# Substitutions in a minibinder against stringent starvation protein A

The target was stringent starvation protein A from a Xanthomonadales bacterium, possibly a single domain of it.

Target sequence: MTLYTGLDDAPSHRARIVLAAKSLEIRIVRCDPSRPPEDLIDLNPFQSLPTLVDRDVVVYGPTVICEYLDERYPAPALLPGDPGGRAQARMTMGRMEQDWYGPAAELDGGERRDQSRARRELLEAMLAAEPLFRVKPWFLSDHFSLLDAAAAPILWRLRRWQVELPAAGAQAIERYAQRAFAHPAFRSSLSPAEQGMRE

Starting 78-residue minibinder: MRITVTRRRGDYSFTIERRGRVILIPLRRARSRFPFELVWIRPGRPPEVFPLTRREFRRAVRRQLRFARRHGARFIDR

Here is the predicted structure of the unmutated complex.
């Protein structure tokens, strides 16, 4: 099994968190997105990162990769066992793709004029989500899950994107972020480029 | 590696000799959530078709053009 990962992008980091949470030691190919490896052309017509290769199965899209890993390696489970809990998690990840990862992609690779709007949109989405970080020890869960793997990479990058959470009205997000950043799966998932992002 | 990029009224075709072709196409579908397509053609395999949003189309075109330019692709407008 091989993960083609970017050096410091949030989608690639999300996949590496899941690998760490599953204690999976697989082959990692670190890719500069400006110089994609030629092998990726034959595997993924989008040339997107991350890309997961599991024998004859090629998976791309960070949400799909993370769900694939959770199904392929069921212990420890990173989604709830009940249909309602799984549906809740999947709906939440779908909203995060639009409201968090959409703006994040603009901040990392978008046009300069689009970045100011992307910062505002991301800040608004986080403040709207703030109450959801008060209800459980992890994001909408009693246990570390695929939702935390999705949330932590975005929170880690806020300083890089110059997105300032207000002192009042974001306390639950700040407390959650400290807990997420202390989690062993998150800490062991950091690339060299990502280790310095908060300094 | 020989790469040819053909452009025609918003359509892009990225051909890597002996390895395959990626075609990125604007569709004439008003109000579609997926107004674009990627068609992936490889030797000995049936074509695969992926519906795209506008954002996905722009990203795919940028990535394909970056790869093609880096490898000295020939560009043909028509």

The site centred on target residues P33 to S48, a proline-rich stretch of loops with a short helix and the acidic side chains E38, D39 and D42. Target Y60 and a helix spanning G102 to G109 also contributed. All structures and binding outcomes here were computed predictions, not assay results.

Each mutant was compared with its parent, the best design up to that point.

## 1. R70Y

With R70Y, the predicted association with the target improved greatly. On the binder's helix, R70 had lain against target R35, placing two positive charges together. Tyrosine kept that contact and also reached target P36, whose backbone gained a hydrogen bond from binder H71. Relief of repulsion and a ring against proline probably both helped. This mutant became the parent.

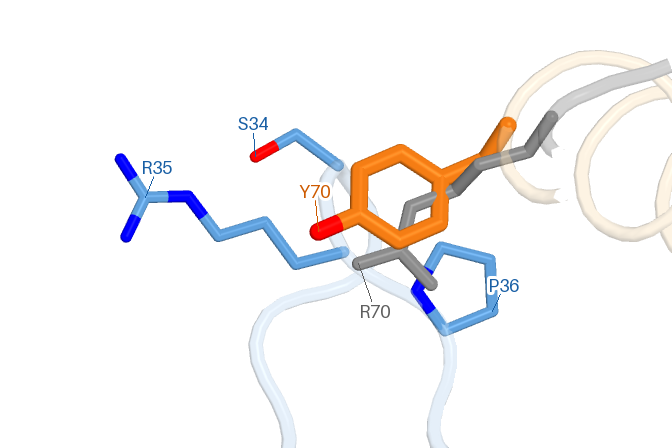
R70Y beside target S34, R35 and P36, with the old side chain in gray, the new one in orange and target residues in blue. Dashes in these pictures mark polar contacts in a single prediction; some don't hold up in repeat predictions, and the text doesn't count them.

## 2. R62F

Under R62F, predicted affinity held steady. The helical arginine had hydrogen-bonded to the backbone of target G109, whereas phenylalanine found no lasting partner. That bond appeared dispensable, although new contacts elsewhere, including a salt bridge from binder R19 to target E38, may have compensated. The parent was kept.

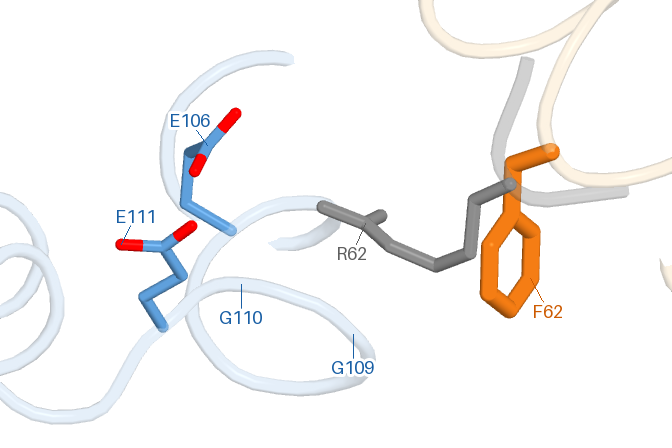
R62F with target E106, G109, G110 and E111.

## 3. R63F

Following R63F, the target was expected to be bound far more weakly than by the parent. Both side chains rested against target S48 from the binder's helix, so the contacts did not explain the loss. A rigid, nonpolar ring may have suited this polar spot poorly. The substitution was dropped.

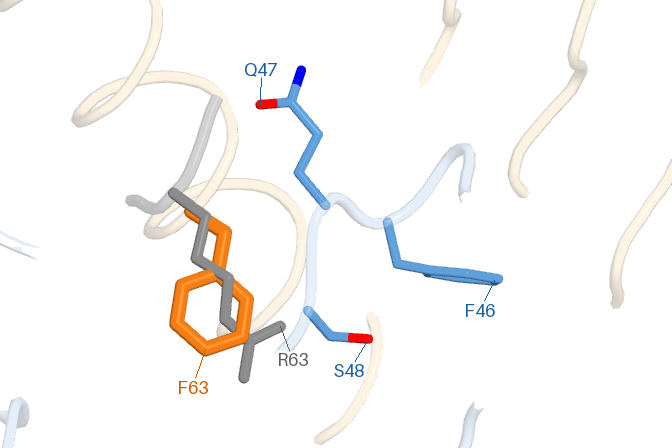
R63F with target F46, Q47 and S48.

## 4. L38Q

The binder carrying L38Q fell far short of the parent in predicted binding. From the fourth strand, leucine had covered target P45 and F46. Glutamine still touched F46 and hydrogen-bonded to the P45 backbone, but a polar amide was probably a poor replacement on this hydrophobic patch. Leucine stayed.

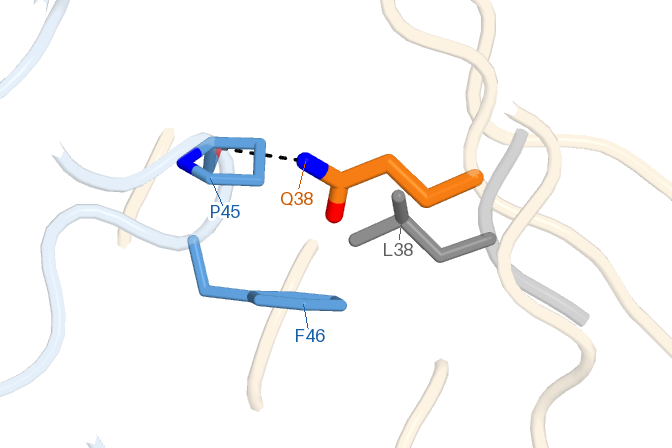
L38Q with target P45 and F46.

## 5. R66E

The model suggested that R66E left affinity plainly lower than before. On the helix, arginine had only grazed target P33 and P36, and glutamate grazed P36 alone. So small a contact change explained little, though a negative charge may have been unwelcome near an acidic stretch of the target. The parent remained.

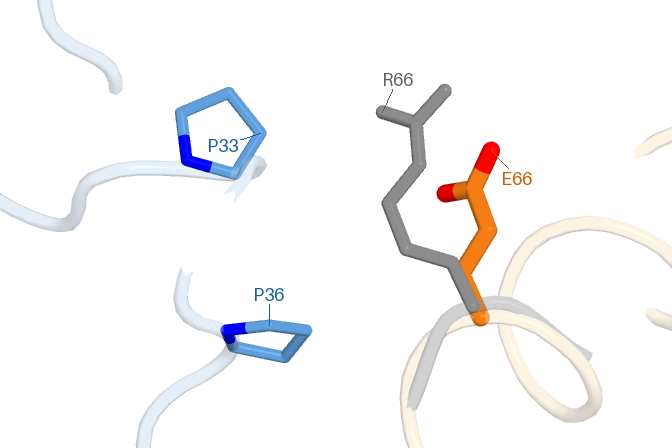
R66E with target P33 and P36.

## 6. R55I

With R55I, the computed association seemed to hold. This helical arginine had skimmed target Q98, G102, P103, E106 and E121. Isoleucine skimmed only E106, which gained a salt bridge with binder R58. The position seemed peripheral, and the substitution was not adopted.

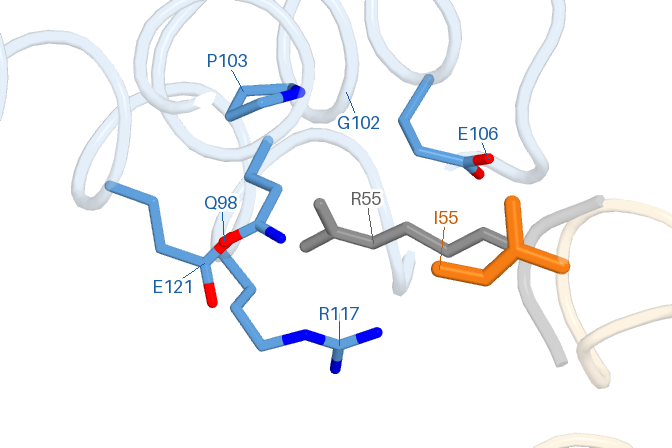
R55I with target Q98, G102, P103, E106, R117 and E121.

## 7. W40M

Under W40M, predicted affinity went down sharply. On the fourth strand, the broad tryptophan ring had spanned target D42, L43 and P45, while methionine reached only P45. Hydrophobicity alone was apparently insufficient without that breadth, and new hydrogen bonds from binder R42 and R55 did not make up the difference. Tryptophan was retained.

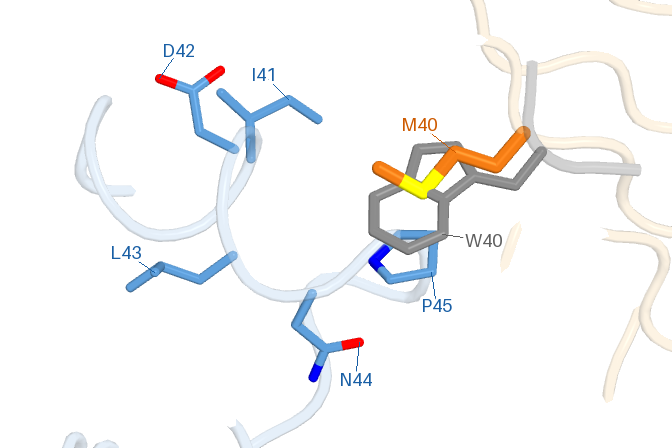
W40M with target I41, D42, L43, N44 and P45.

## 8. R33L

Following R33L, the target was predicted to be bound about as well as by the parent. Neither residue at this binder loop position made sustained target contact. Elsewhere, binder R18 formed salt bridges with target E38 and D39, while binder R19 lost its bridge to D42. The same exchange had accompanied L38Q, suggesting that it had not caused that mutant's decline. The parent was unchanged.

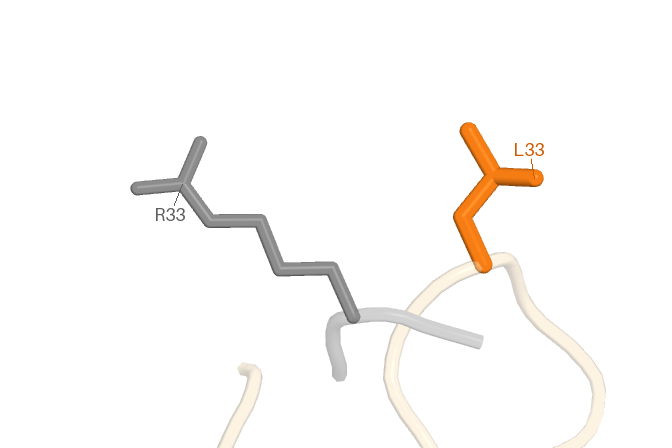
R33L, with the old binder overlaid on the new pose and no target residue near enough to draw.

## 9. Q64V

The Q64V mutant greatly underperformed the parent in modelled binding. From the helix, glutamine had hydrogen-bonded to target Q47 and the backbone of P45. Valine's short, nonpolar side chain could offer neither bond, and the mutant could not be placed reliably on the target. The glutamine probably helped fix the binder's orientation, and it was kept.

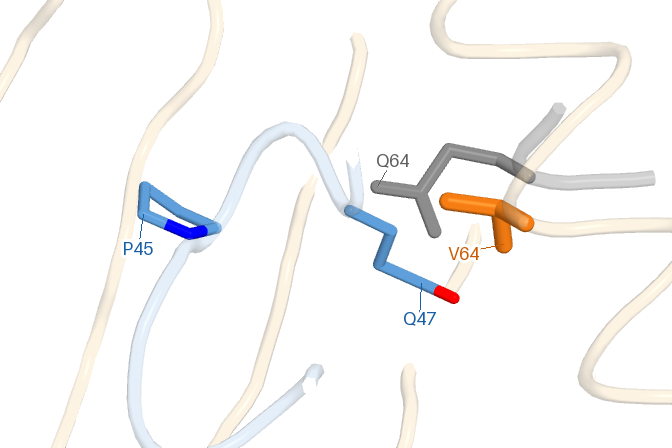
Q64V with target P45 and Q47.

## 10. Y70F

The model suggested that Y70F left affinity about where it was. Phenylalanine lay against target R35 and P36 just as tyrosine had. This indicated that the ring supplied the benefit at this position and the hydroxyl added little. Tyrosine remained in the parent.

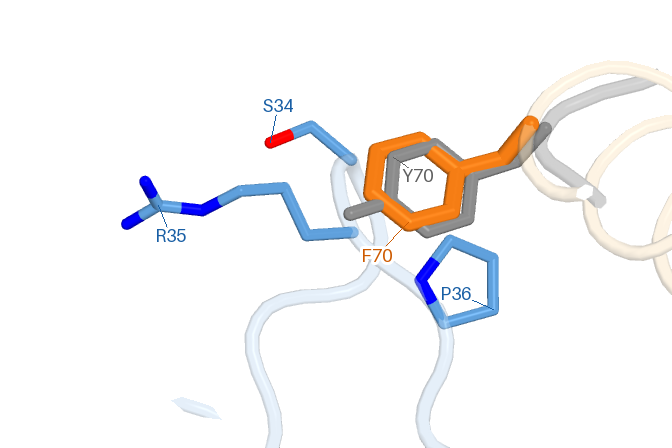
Y70F with target S34, R35 and P36.

## 11. R66I

With R66I, the predicted association was essentially unchanged. Isoleucine settled against target S34 and P36, replacing arginine's glancing contacts with P33 and P36 to no net benefit. Since removing the positive charge was tolerated, the earlier loss with R66E more likely came from introducing a negative one. Isoleucine was not carried forward.

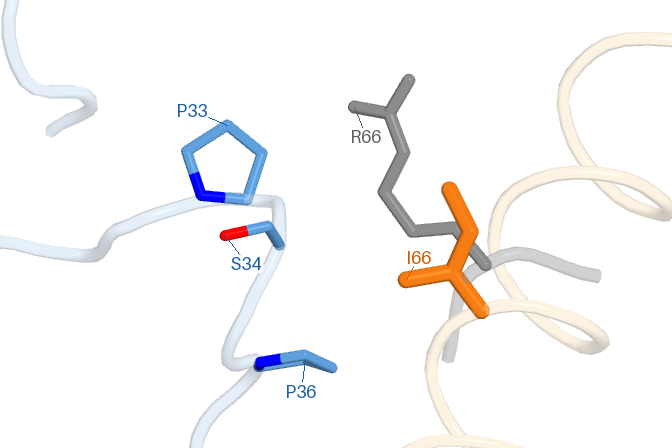
R66I with target P33, S34 and P36.

## 12. Y70E

Under Y70E, computed affinity fell steeply. Glutamate touched target R35 but made no salt bridge with it and lost contact with P36. The hydrogen bond from binder H71 to the P36 backbone also disappeared. Both charged residues tried here fared far worse than tyrosine, suggesting that ring contact mattered more than complementing the charge of R35. The mutant was set aside.

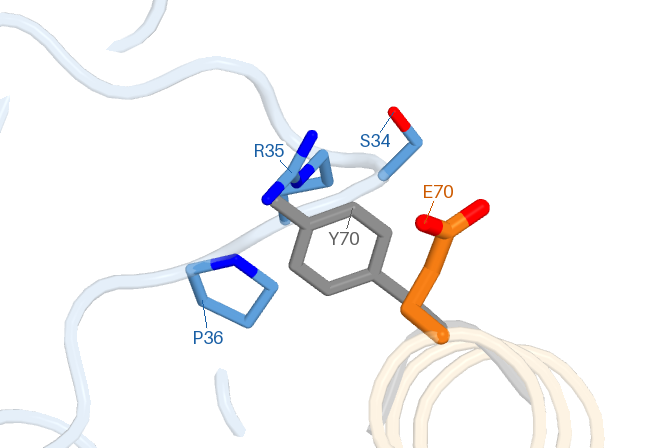
Y70E with target S34, R35 and P36.

## 13. L24I

Following L24I, the target was expected to be bound plainly better than by the parent. Neither side chain at this third-strand position made steady target contact, so the effect was presumably indirect. Binder R18 gained contacts with target E38 and D39, including a hydrogen bond to the E38 backbone, while binder R19 and W40 lost touch with target D42. Isoleucine's β-branched shape generally favors strands and may have adjusted the sheet, but the contacts did not establish a cause. This mutant became the parent, carrying R70Y/L24I.

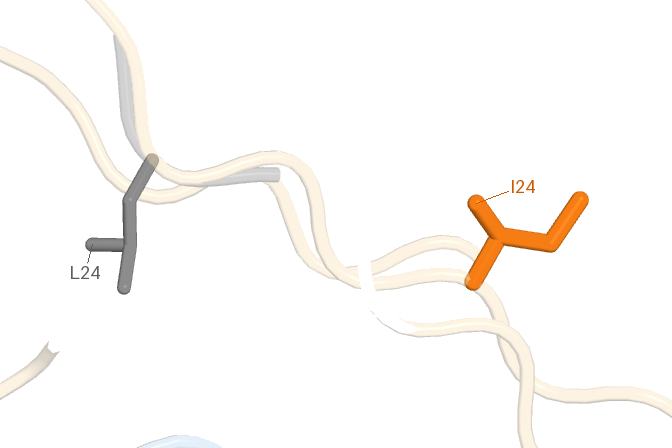
L24I, with the old binder superimposed on the new pose and no target residue within drawing range.

## 14. F67E

The binder bearing F67E ranked far below the new parent in predicted binding. The helical phenylalanine had nestled against target P36, I41 and Q47, and glutamate no longer reached I41. The salt bridge from binder R59 to target E106 and the hydrogen bond from binder R63 to the target F46 backbone were also lost. Burying a carboxylate on this largely nonpolar surface, near target E38, was probably costly. Phenylalanine stayed.

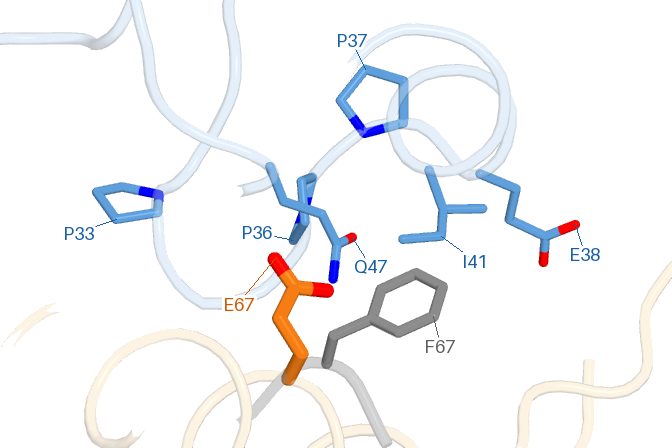
F67E with target P33, P36, P37, E38, I41 and Q47.

## 15. R66Q

The model suggested that R66Q left affinity much as before. Glutamine hydrogen-bonded to the backbone of target P33, which arginine had merely brushed. An exposed bond at the rim may have gained little over bonding to water. The result also fitted the view that glutamate's charge had been the problem here. The parent was retained.

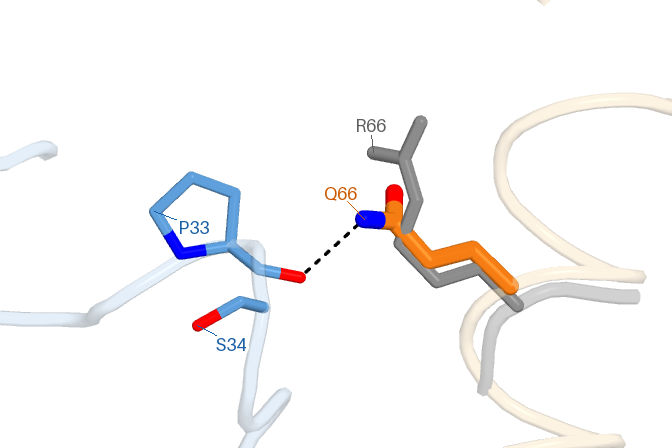
R66Q with target P33 and S34.

## 16. R62K

With R62K, the modelled association seemed to hold. Lysine hydrogen-bonded to the backbone of target G109, which arginine only grazed in this parent. As with R62F, the presence or absence of this bond appeared to matter little. The substitution was not adopted.

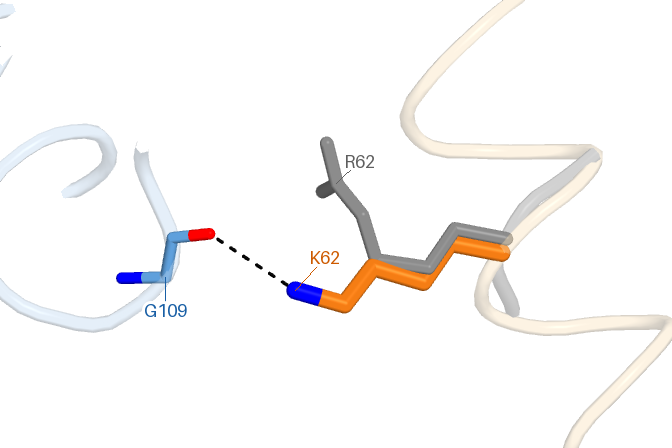
R62K with target G109.

## The best design and what the target favored

The best design was R70Y/L24I. Its predicted binding was far better than that of the starting design, and its interface was modelled with confidence.

Final sequence: MRITVTRRRGDYSFTIERRGRVIIIPLRRARSRFPFELVWIRPGRPPEVFPLTRREFRRAVRRQLRFARYHGARFIDR

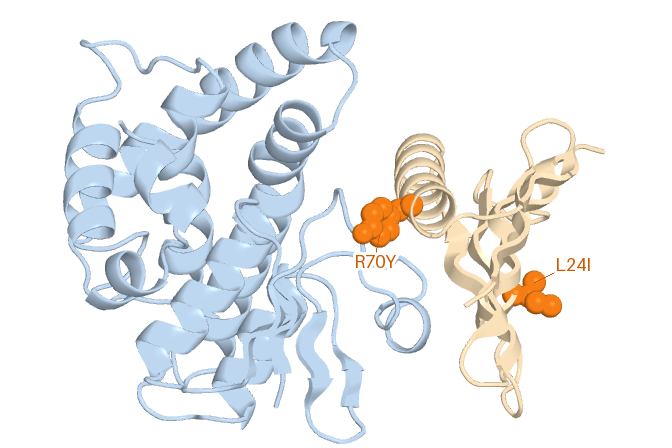
The whole final complex, with the target in pale blue, the binder in pale orange and the side chains that differ from the start as orange spheres.

The predictions favored broad hydrophobic coverage of target P36 to F46. On the binder's sheet, this meant leucine at 38 against target P45 and F46, and tryptophan at 40 across target L43 and P45. On its helix, it meant phenylalanine at 67 against target P36 and I41, and either tyrosine or phenylalanine at 70 against target R35 and P36.

The predictions also favored particular polar side chains: glutamine at binder 64, bonding to target Q47 and the P45 backbone, and arginine at 63 beside target F46 to S48. Isoleucine was preferred to leucine at binder 24, away from the interface. Binder R18 and R59 formed salt bridges with target D42 and E106 in the final model, but neither was tested by substitution.

Binder positions 33, 55 and 62 tolerated the replacements tried, as did 66 when they were uncharged, all without predicted gain. The predictions argued against glutamate at binder 66, 67 or 70, arginine at 70, a polar residue at 38, a narrower side chain at 40, and the nonpolar replacements tried at 63 and 64.